Student: The target is a Rap1a immunity protein domain-containing protein from Sphingobium: MFETGATLLAKCRNKAPEYALACTAYVVGVVDGIRKDVFIGRARPVCWPDSMSAVEARRLTVAYLERWPDQRSAPASVLVSVALNERWPCQK

The starting binder is a nanobody: QVQLQESGGGLVQAGGSLRLSCVASGRTSSLEYNVWFRQAPGKERKFVAAIANGDLEYAESVKGRFTISRDNAKNTVHLQMNSLKPEDTAVYYCHSFGWSSSRHYWGKGTQVTVSS

The two are predicted to dock like this:
């Protein structure tokens, strides 16, 4: 894995423009990767709106990482996924 | 409220094996995200292994020695720990997130102690 929750959060907290770009780009990359896995049948469908913006995905991810410091050593890709599925759960 | 119950911890000599289990009690839907963490005394809680919607992830320190698996029929997650080292000594916690319920579940932990 390239990022943990801790390393991603550090990038998202840094005010330098290259780190803001790195934070957003990582989150969007994970989102696109999961959508690809759903499309090819490797993963169960998500219930995130198609209109979810990069800004919103980043905001939810950062909020999740801030709230749960004990999870930050986990892969950031897992934590991005949990953060977004927490916001838009699939209803029964 | 649903709770996770870890089991399978104990004392083992270096080189030995243990199998941890994490069972969800109460009503649960499917558990798509299952993560093991561990915490040694005085240290931060550290990621060990995860099942994330079909993908497996391992901390580098446990790759090749630990195997995470899930029995969907029993809502049970296992961590098979082989070739144990004293550095693996910790309280092991399971965490799960249910896709359809948007609920997080945490266990209370199970102690693993590996002696030289």
């Amino acid at each position: 894995m390239f990022e943990t929750g801790a390393t991603l959060l550090a990038k998202c907290r840094n005010k330098a423009p290259e780190y803001a770009l790195a934070c957003t780009a990582y989150v969007v990359g994970v989102v696109d990767g999961i959508r690809k896995d759903v499309f090819i049948g490797r993963a169960r469908p998500v219930c995130w709106p198609d209109s979810m913006s990069a800004v919103e995905a980043r905001r939810l991810t950062v909020a999740y990482l801030e709230r749960w410091p004990d999870q930050r050593s986990a892969p950031a890709s897992v934590l991005v996924s949990v953060a977004l599925n927490e916001r838009w759960p699939c209803q029964k | 409220q649903v709770q996770l119950q870890e089991s399978g911890g104990g004392l083992v000599q270096a080189g030995g094996s243990l199998r941890l289990s994490c069972v969800a009690s109460g009503r649960t839907s499917s558990l798509e995200y299952n993560v093991w963490f561990r915490q040694a005394p005085g240290k931060e809680r550290k990621f060990v292994a995860a099942i994330a919607n079909g993908d497996l992830e391992y901390a580098e320190s446990v790759k090749g020695r630990f195997t995470i698996s899930r029995d969907n029929a029993k809502n049970t997650v296992h961590l098979q720990m082989n070739s144990l080292k004293p550095e693996d000594t910790a309280v092991y916690y399971c965490h799960s997130f249910g896709w359809s319920s948007s609920r997080h579940y945490w266990g209370k932990g199970t102690q693993v102690t590996v002696s030289s």

Where do they meet?

Tutor: Numbering each chain sequentially, the site includes target helix residues Y64, Q71, V78, S81, V82, N85 and E86, and target loops around R42 to P45, S73 to P75 and P89 to Q91. All three nanobody CDRs and part of the framework face it. Every structure and outcome here is a computed prediction, untested by experiment. Each round mutates the nanobody and compares it with the reference, the best design so far.

Student: What does Y33A/E57D/F97T do?

Tutor: By the model, it is far less likely to bind, and no reliable pose emerges. In the reference, Y33 in CDR1 hydrogen-bonds to target S81 and N85, E57 in CDR2 rests on target P75, and F97 in CDR3 covers target V82, N85 and E86. Shrinking all three probably removes too much contact surface.

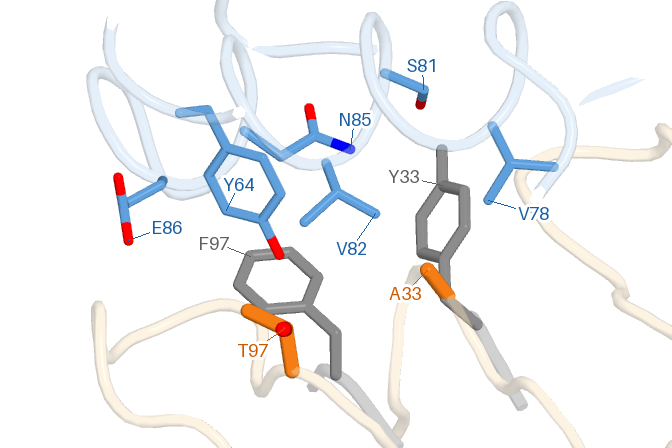
Y33A and F97T near target S81, V82, N85 and E86, with old side chains gray, new ones orange and target residues blue. Throughout, dashed lines are the polar contacts of just the one model drawn; the discussion ignores those that don't recur across predictions.

Student: And Y33L/S100K?

Tutor: Binding becomes much less likely in the model. Leucine touches target V78 but cannot make tyrosine's hydrogen bonds. In CDR3, K100 lies against target Q91, which serine only grazed, while CDR2 loses contacts with target A43, R44 and V78.

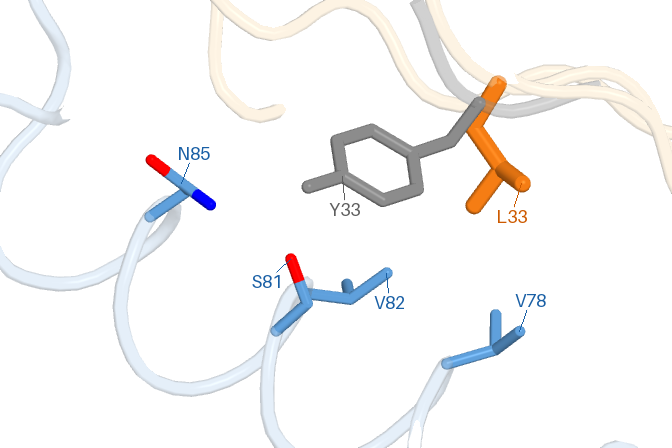
Y33L beside target V78, S81, V82 and N85.

Student: How about E32Q/Y33N/D55L?

Tutor: The predicted chance of binding falls sharply, leaving no trustworthy pose. Binder E32 and D55 formed salt bridges with target R44 and R42. Neutral replacements cannot, and asparagine is probably too short to stand in for Y33.

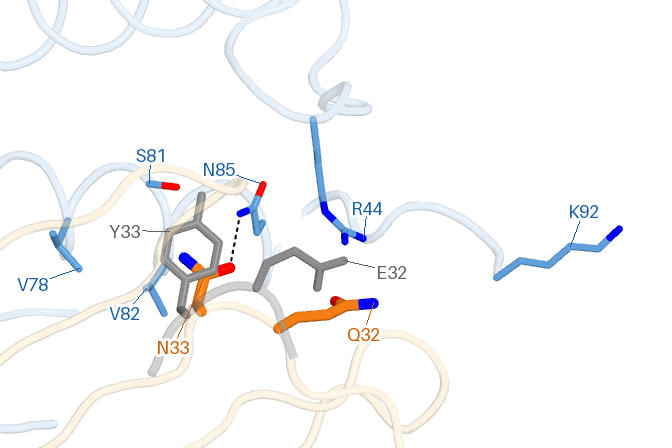
Y33N and E32Q near target R44, S81 and N85.

Student: What happens with Y33F/A52L/S100T?

Tutor: The model finds it far less likely to bind and cannot place it confidently. Phenylalanine lacks the hydroxyl suited to target S81 and N85, and leucine adds bulk where A52 in CDR2 meets target V78. Neither effect can be separated from S100T.

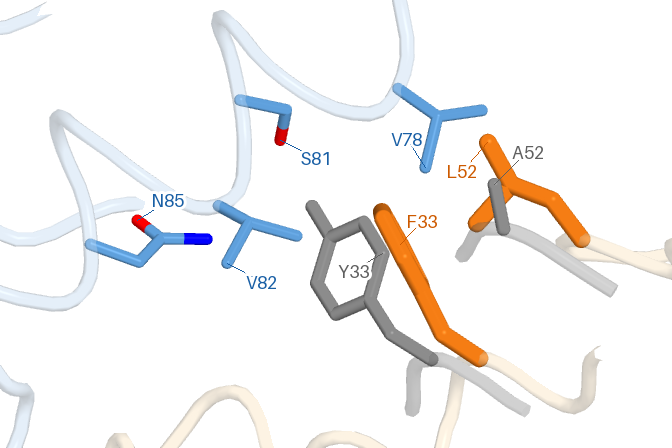
Y33F and A52L near target V78, S81 and N85.

Student: Take N53D/D55S/W99F.

Tutor: That is less likely to bind, by the model. D53 gains a salt bridge to target R44 in place of a backbone hydrogen bond, but S55 gives up the bridge to target R42. In CDR3, W99 touched target V46, N85 and C90, whereas the smaller phenylalanine keeps only N85.

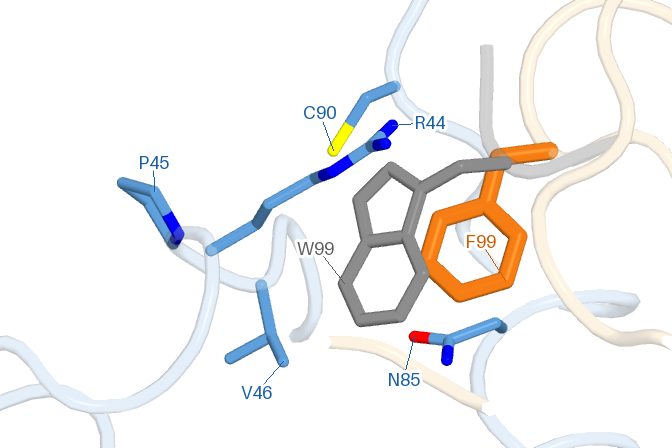
W99F beside target V46, N85 and C90.

Student: What about N53S/D55Q/F97S?

Tutor: Predicted binding is far less likely, with no dependable pose. The mutations shorten the side chain that bonded to target R44's backbone, remove the charge facing target R42 and strip the ring from target V82. Any of these could matter.

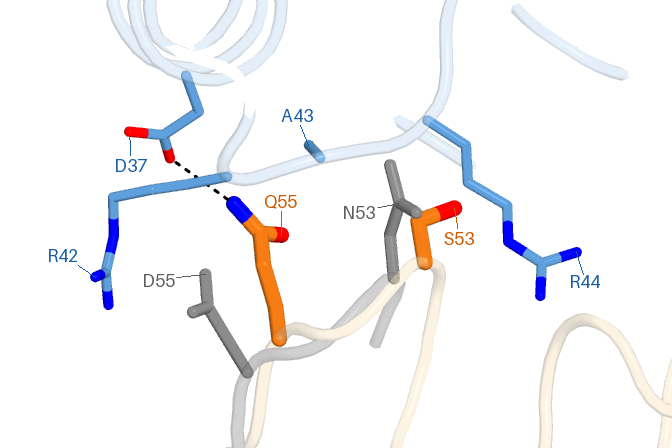
N53S and D55Q near target D37, R42, A43 and R44.

Student: And Y33M/N53D?

Tutor: The model makes this much less likely to bind. D53 keeps the backbone bond to target R44 and adds a salt bridge. Methionine touches target V78 and V82 but loses the bonds to S81 and N85, and binder W99 slips off target V46 and C90. The new charge pair apparently cannot compensate.

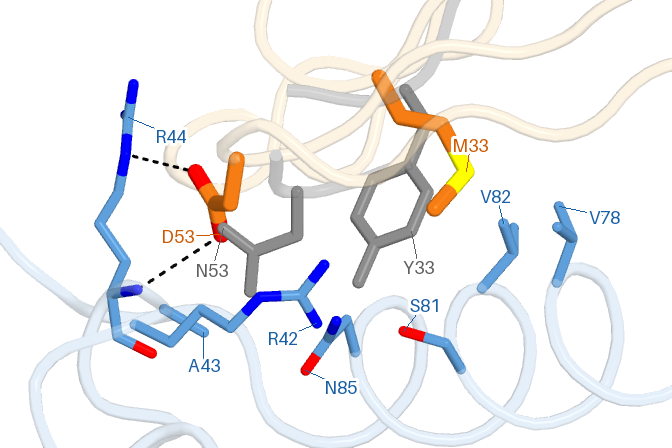
Y33M and N53D near target R44, V78, V82 and N85.

Student: How does N53Y/D55Y/S100M fare?

Tutor: It comes out far less likely to bind in the prediction. Y53 lies along target R42 to R44 and bonds to G41's backbone, Y55 reaches target V78, and M100 meets target C90 and Q91. Losing the R42 salt bridge and binder A52's contact with V78 may outweigh these gains.

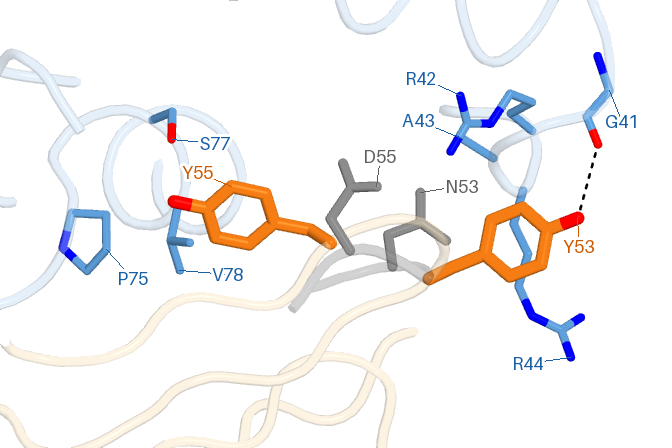
N53Y and D55Y near target G41, R42, R44 and V78.

Student: What of Y33N/H104Y?

Tutor: Its modelled likelihood of binding drops steeply, and the pose is uncertain. H104 in CDR3 sat against target Y64 and hydrogen-bonded to target E86. A longer tyrosine may not fit there, though losing Y33 could be enough by itself.

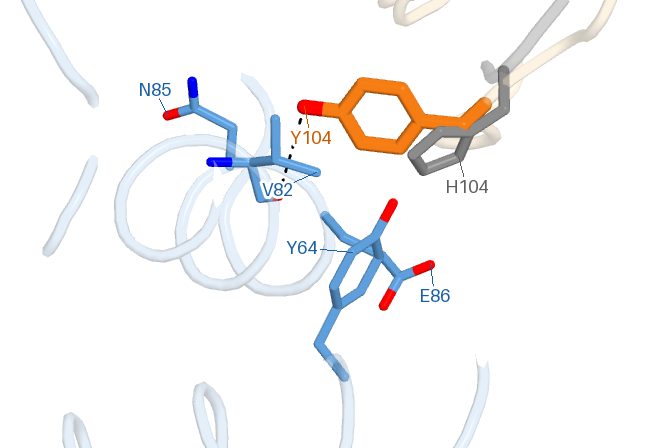
H104Y beside target Y64 and E86.

Student: And F97L/S100L?

Tutor: Far less likely to bind, says the model, which settles on no convincing pose. Leucine replaces the flat ring over target V82, N85 and E86, and another replaces a serine that hardly met the target. Without a pose, the cause stays open.

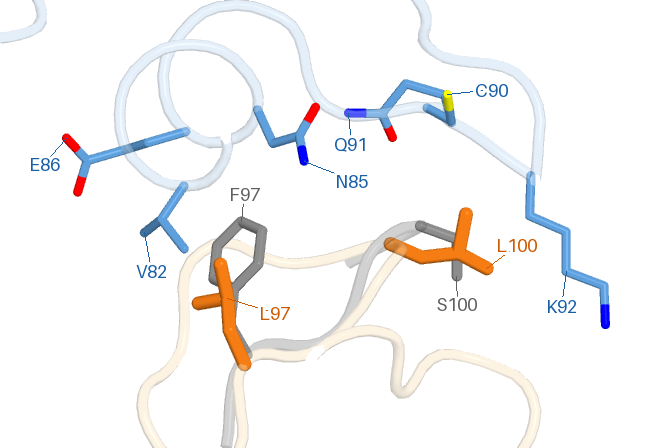
F97L and S100L near target V82, N85, E86 and C90.

Student: What does W99T/S100K do?

Tutor: The model rates it more likely to bind, so it becomes the reference. T99 gives up tryptophan's contact with target V46, keeps N85 and forms a backbone-to-backbone hydrogen bond with target C90. K100 also settles against C90. Removing the bulky ring may let the two main chains pair, although neither mutation appears alone.

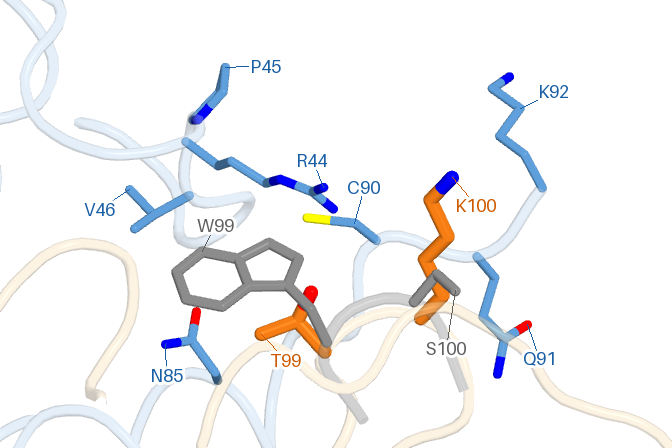
W99T and S100K near target V46, N85, C90 and Q91.

Student: From there, F97V/S102G?

Tutor: Binding is much less likely, by the model. Valine keeps target V82 but misses N85 and E86. In CDR3, S102 bonded to target E86's backbone and touched P89, whereas glycine merely brushes E86. The smaller residues seem to leave the helix poorly covered.

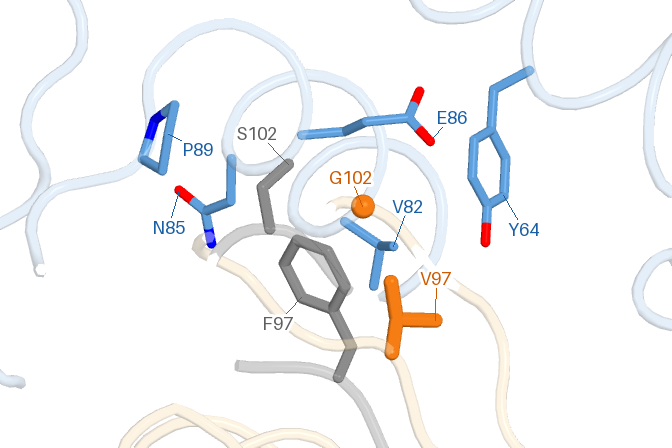
F97V and S102G near target V82, N85, E86 and P89.

Student: How about E32Y/K100D?

Tutor: The prediction swings strongly toward less likely to bind. Y32 still touches target R44 but has no charge for a salt bridge. D100 only skims target P89 and C90, where lysine's long chain made firmer contact with C90, and binder T99 leaves target N85.

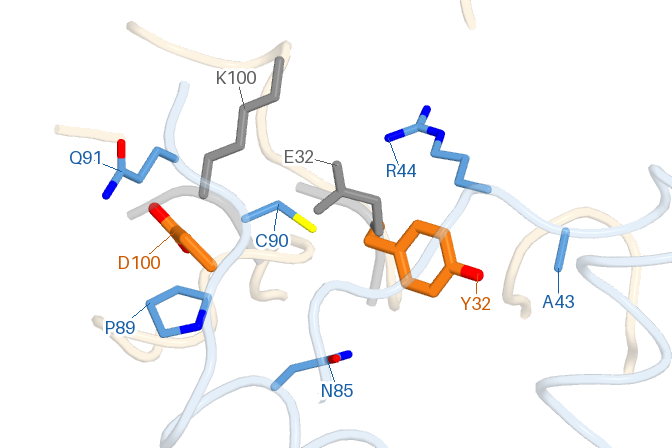
K100D and E32Y near target R44, P89 and C90.

Student: And E32Y/T99F?

Tutor: This pair is far less likely to bind in the model. The salt bridge to target R44 goes again, and F99 keeps target N85 but loses the backbone bond to C90. That fits the idea that a ring here hinders main-chain pairing.

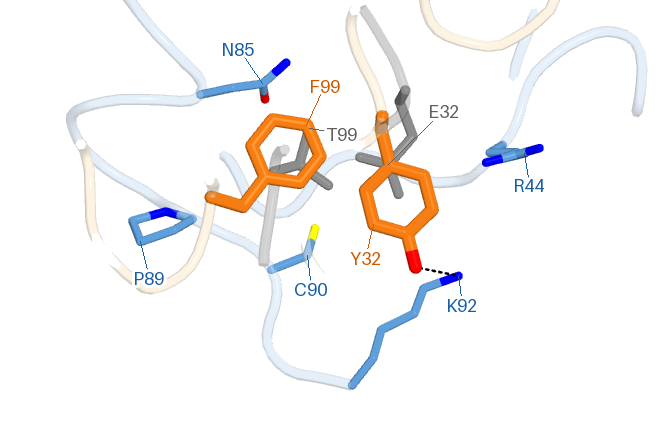
T99F and E32Y near target R44, N85 and C90.

Student: What about A52I/T99Y/K100D?

Tutor: By the model, binding becomes far less likely. I52 retains alanine's contact with target V78, but Y99 trades target N85 and the C90 bond for Q91, and D100 scarcely reaches the target. Binder N53 and F97 also lose contacts, suggesting that the fit shifts more widely.

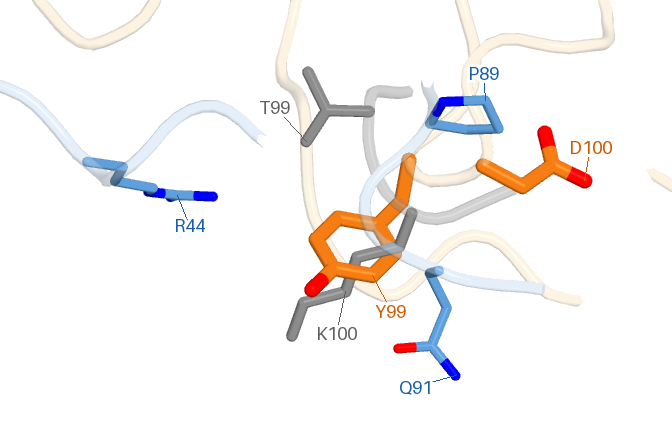
T99Y and K100D near target R44, P89 and Q91, with the old binder laid onto the new pose.

Student: What happens with N53G/T99R/S102A?

Tutor: It is predicted to be more likely to bind, and all three mutations enter the reference. R99 preserves the backbone bond to target C90, lies against N85 and C90, and adds a hydrogen bond to target P45's backbone. Arginine's flexible stem and polar tip plausibly provide reach without a ring's bulk. G53 gives up the bond to target R44, and A102 replaces a hydrogen bond to target E86 with packing while staying on P89. The credit cannot be divided among them.

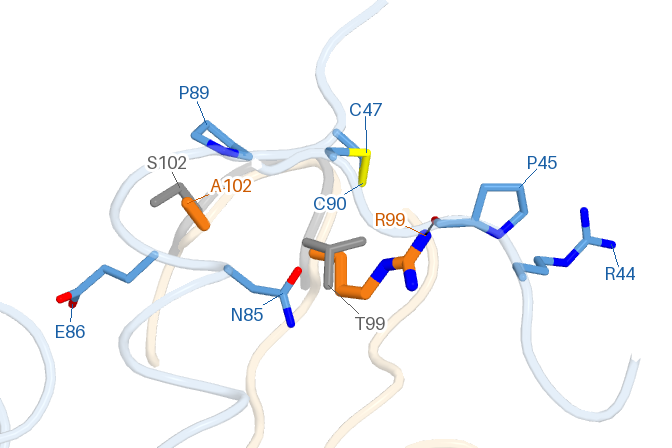
T99R and S102A near target P45, N85, E86, P89 and C90.

Student: And Y33R/F97M?

Tutor: The model judges it much less likely to bind and offers no credible pose. Both rings against the target helix become flexible chains, and one brings a charge toward hydrophobic target V82, probably a poor match.

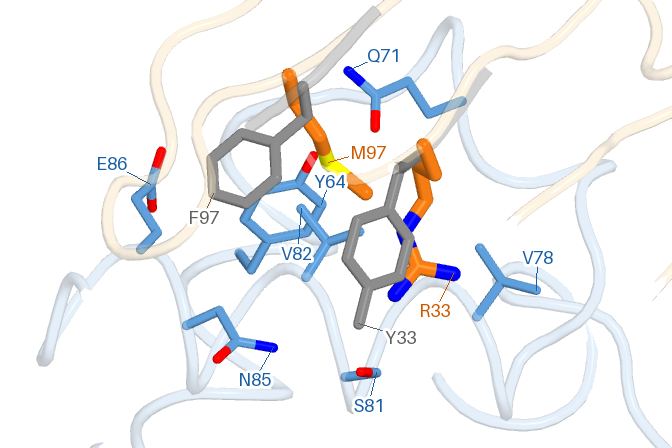
Y33R and F97M near target S81, V82, N85 and E86, with the variant laid onto the earlier design's pose.

Student: How about Y33E/F97L?

Tutor: Less likely to bind, by the model. E33 keeps hydrogen bonds to target S81 and N85, and L97 touches the same residues as phenylalanine. Binder R99 loses target N85 and framework F47 loses target M1, but CDR1 gains bonds, so the contacts don't clearly explain the decline.

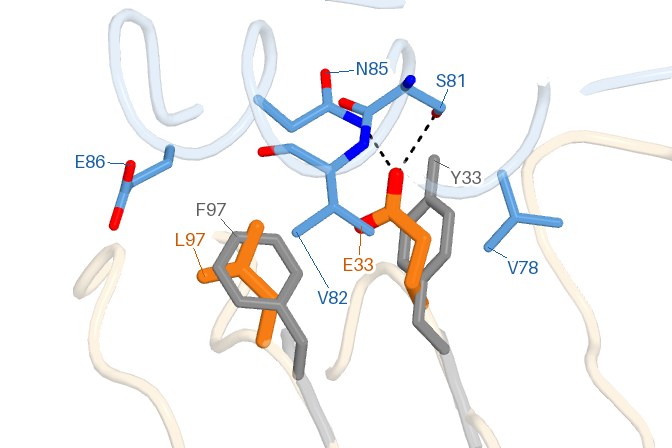
Y33E and F97L beside target S81, V82, N85 and E86.

Student: Which design is best overall?

Tutor: The one carrying N53G/W99R/S100K/S102A relative to the start. By the model, it is far more likely to bind than the starting nanobody, and its predicted interface is confident: QVQLQESGGGLVQAGGSLRLSCVASGRTSSLEYNVWFRQAPGKERKFVAAIAGGDLEYAESVKGRFTISRDNAKNTVHLQMNSLKPEDTAVYYCHSFGRKSARHYWGKGTQVTVSS

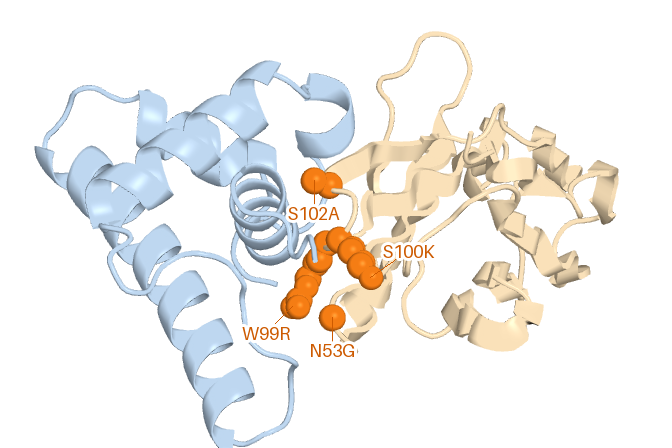
The whole final complex, with the target pale blue, the binder pale orange and side chains that differ from the start as orange spheres.

Student: So what does this target want from a binder?

Tutor: The predictions favor aromatic cover on the target helix: binder Y33 bonding to S81 and N85, and F97 over V82, N85 and E86. Every variant replacing either ranks lower, though always alongside other mutations. In CDR3 they favor a non-aromatic residue at 99 whose backbone pairs with target C90, with arginine also reaching P45. The best design has lysine at 100, small residues at 52, 53 and 102, and H104 bonding to target E86.

Around that core, binder D55 pairs with target R42 despite the nearby negative D37, E57 rests on target P75, and framework F37, F47 and W106 cover target Q71 and S73 to P75. The predictions lean against removing the acids at 32 and 55, putting a ring at 99 or aspartate at 100, and giving up the helix contacts for extra ones at the rim.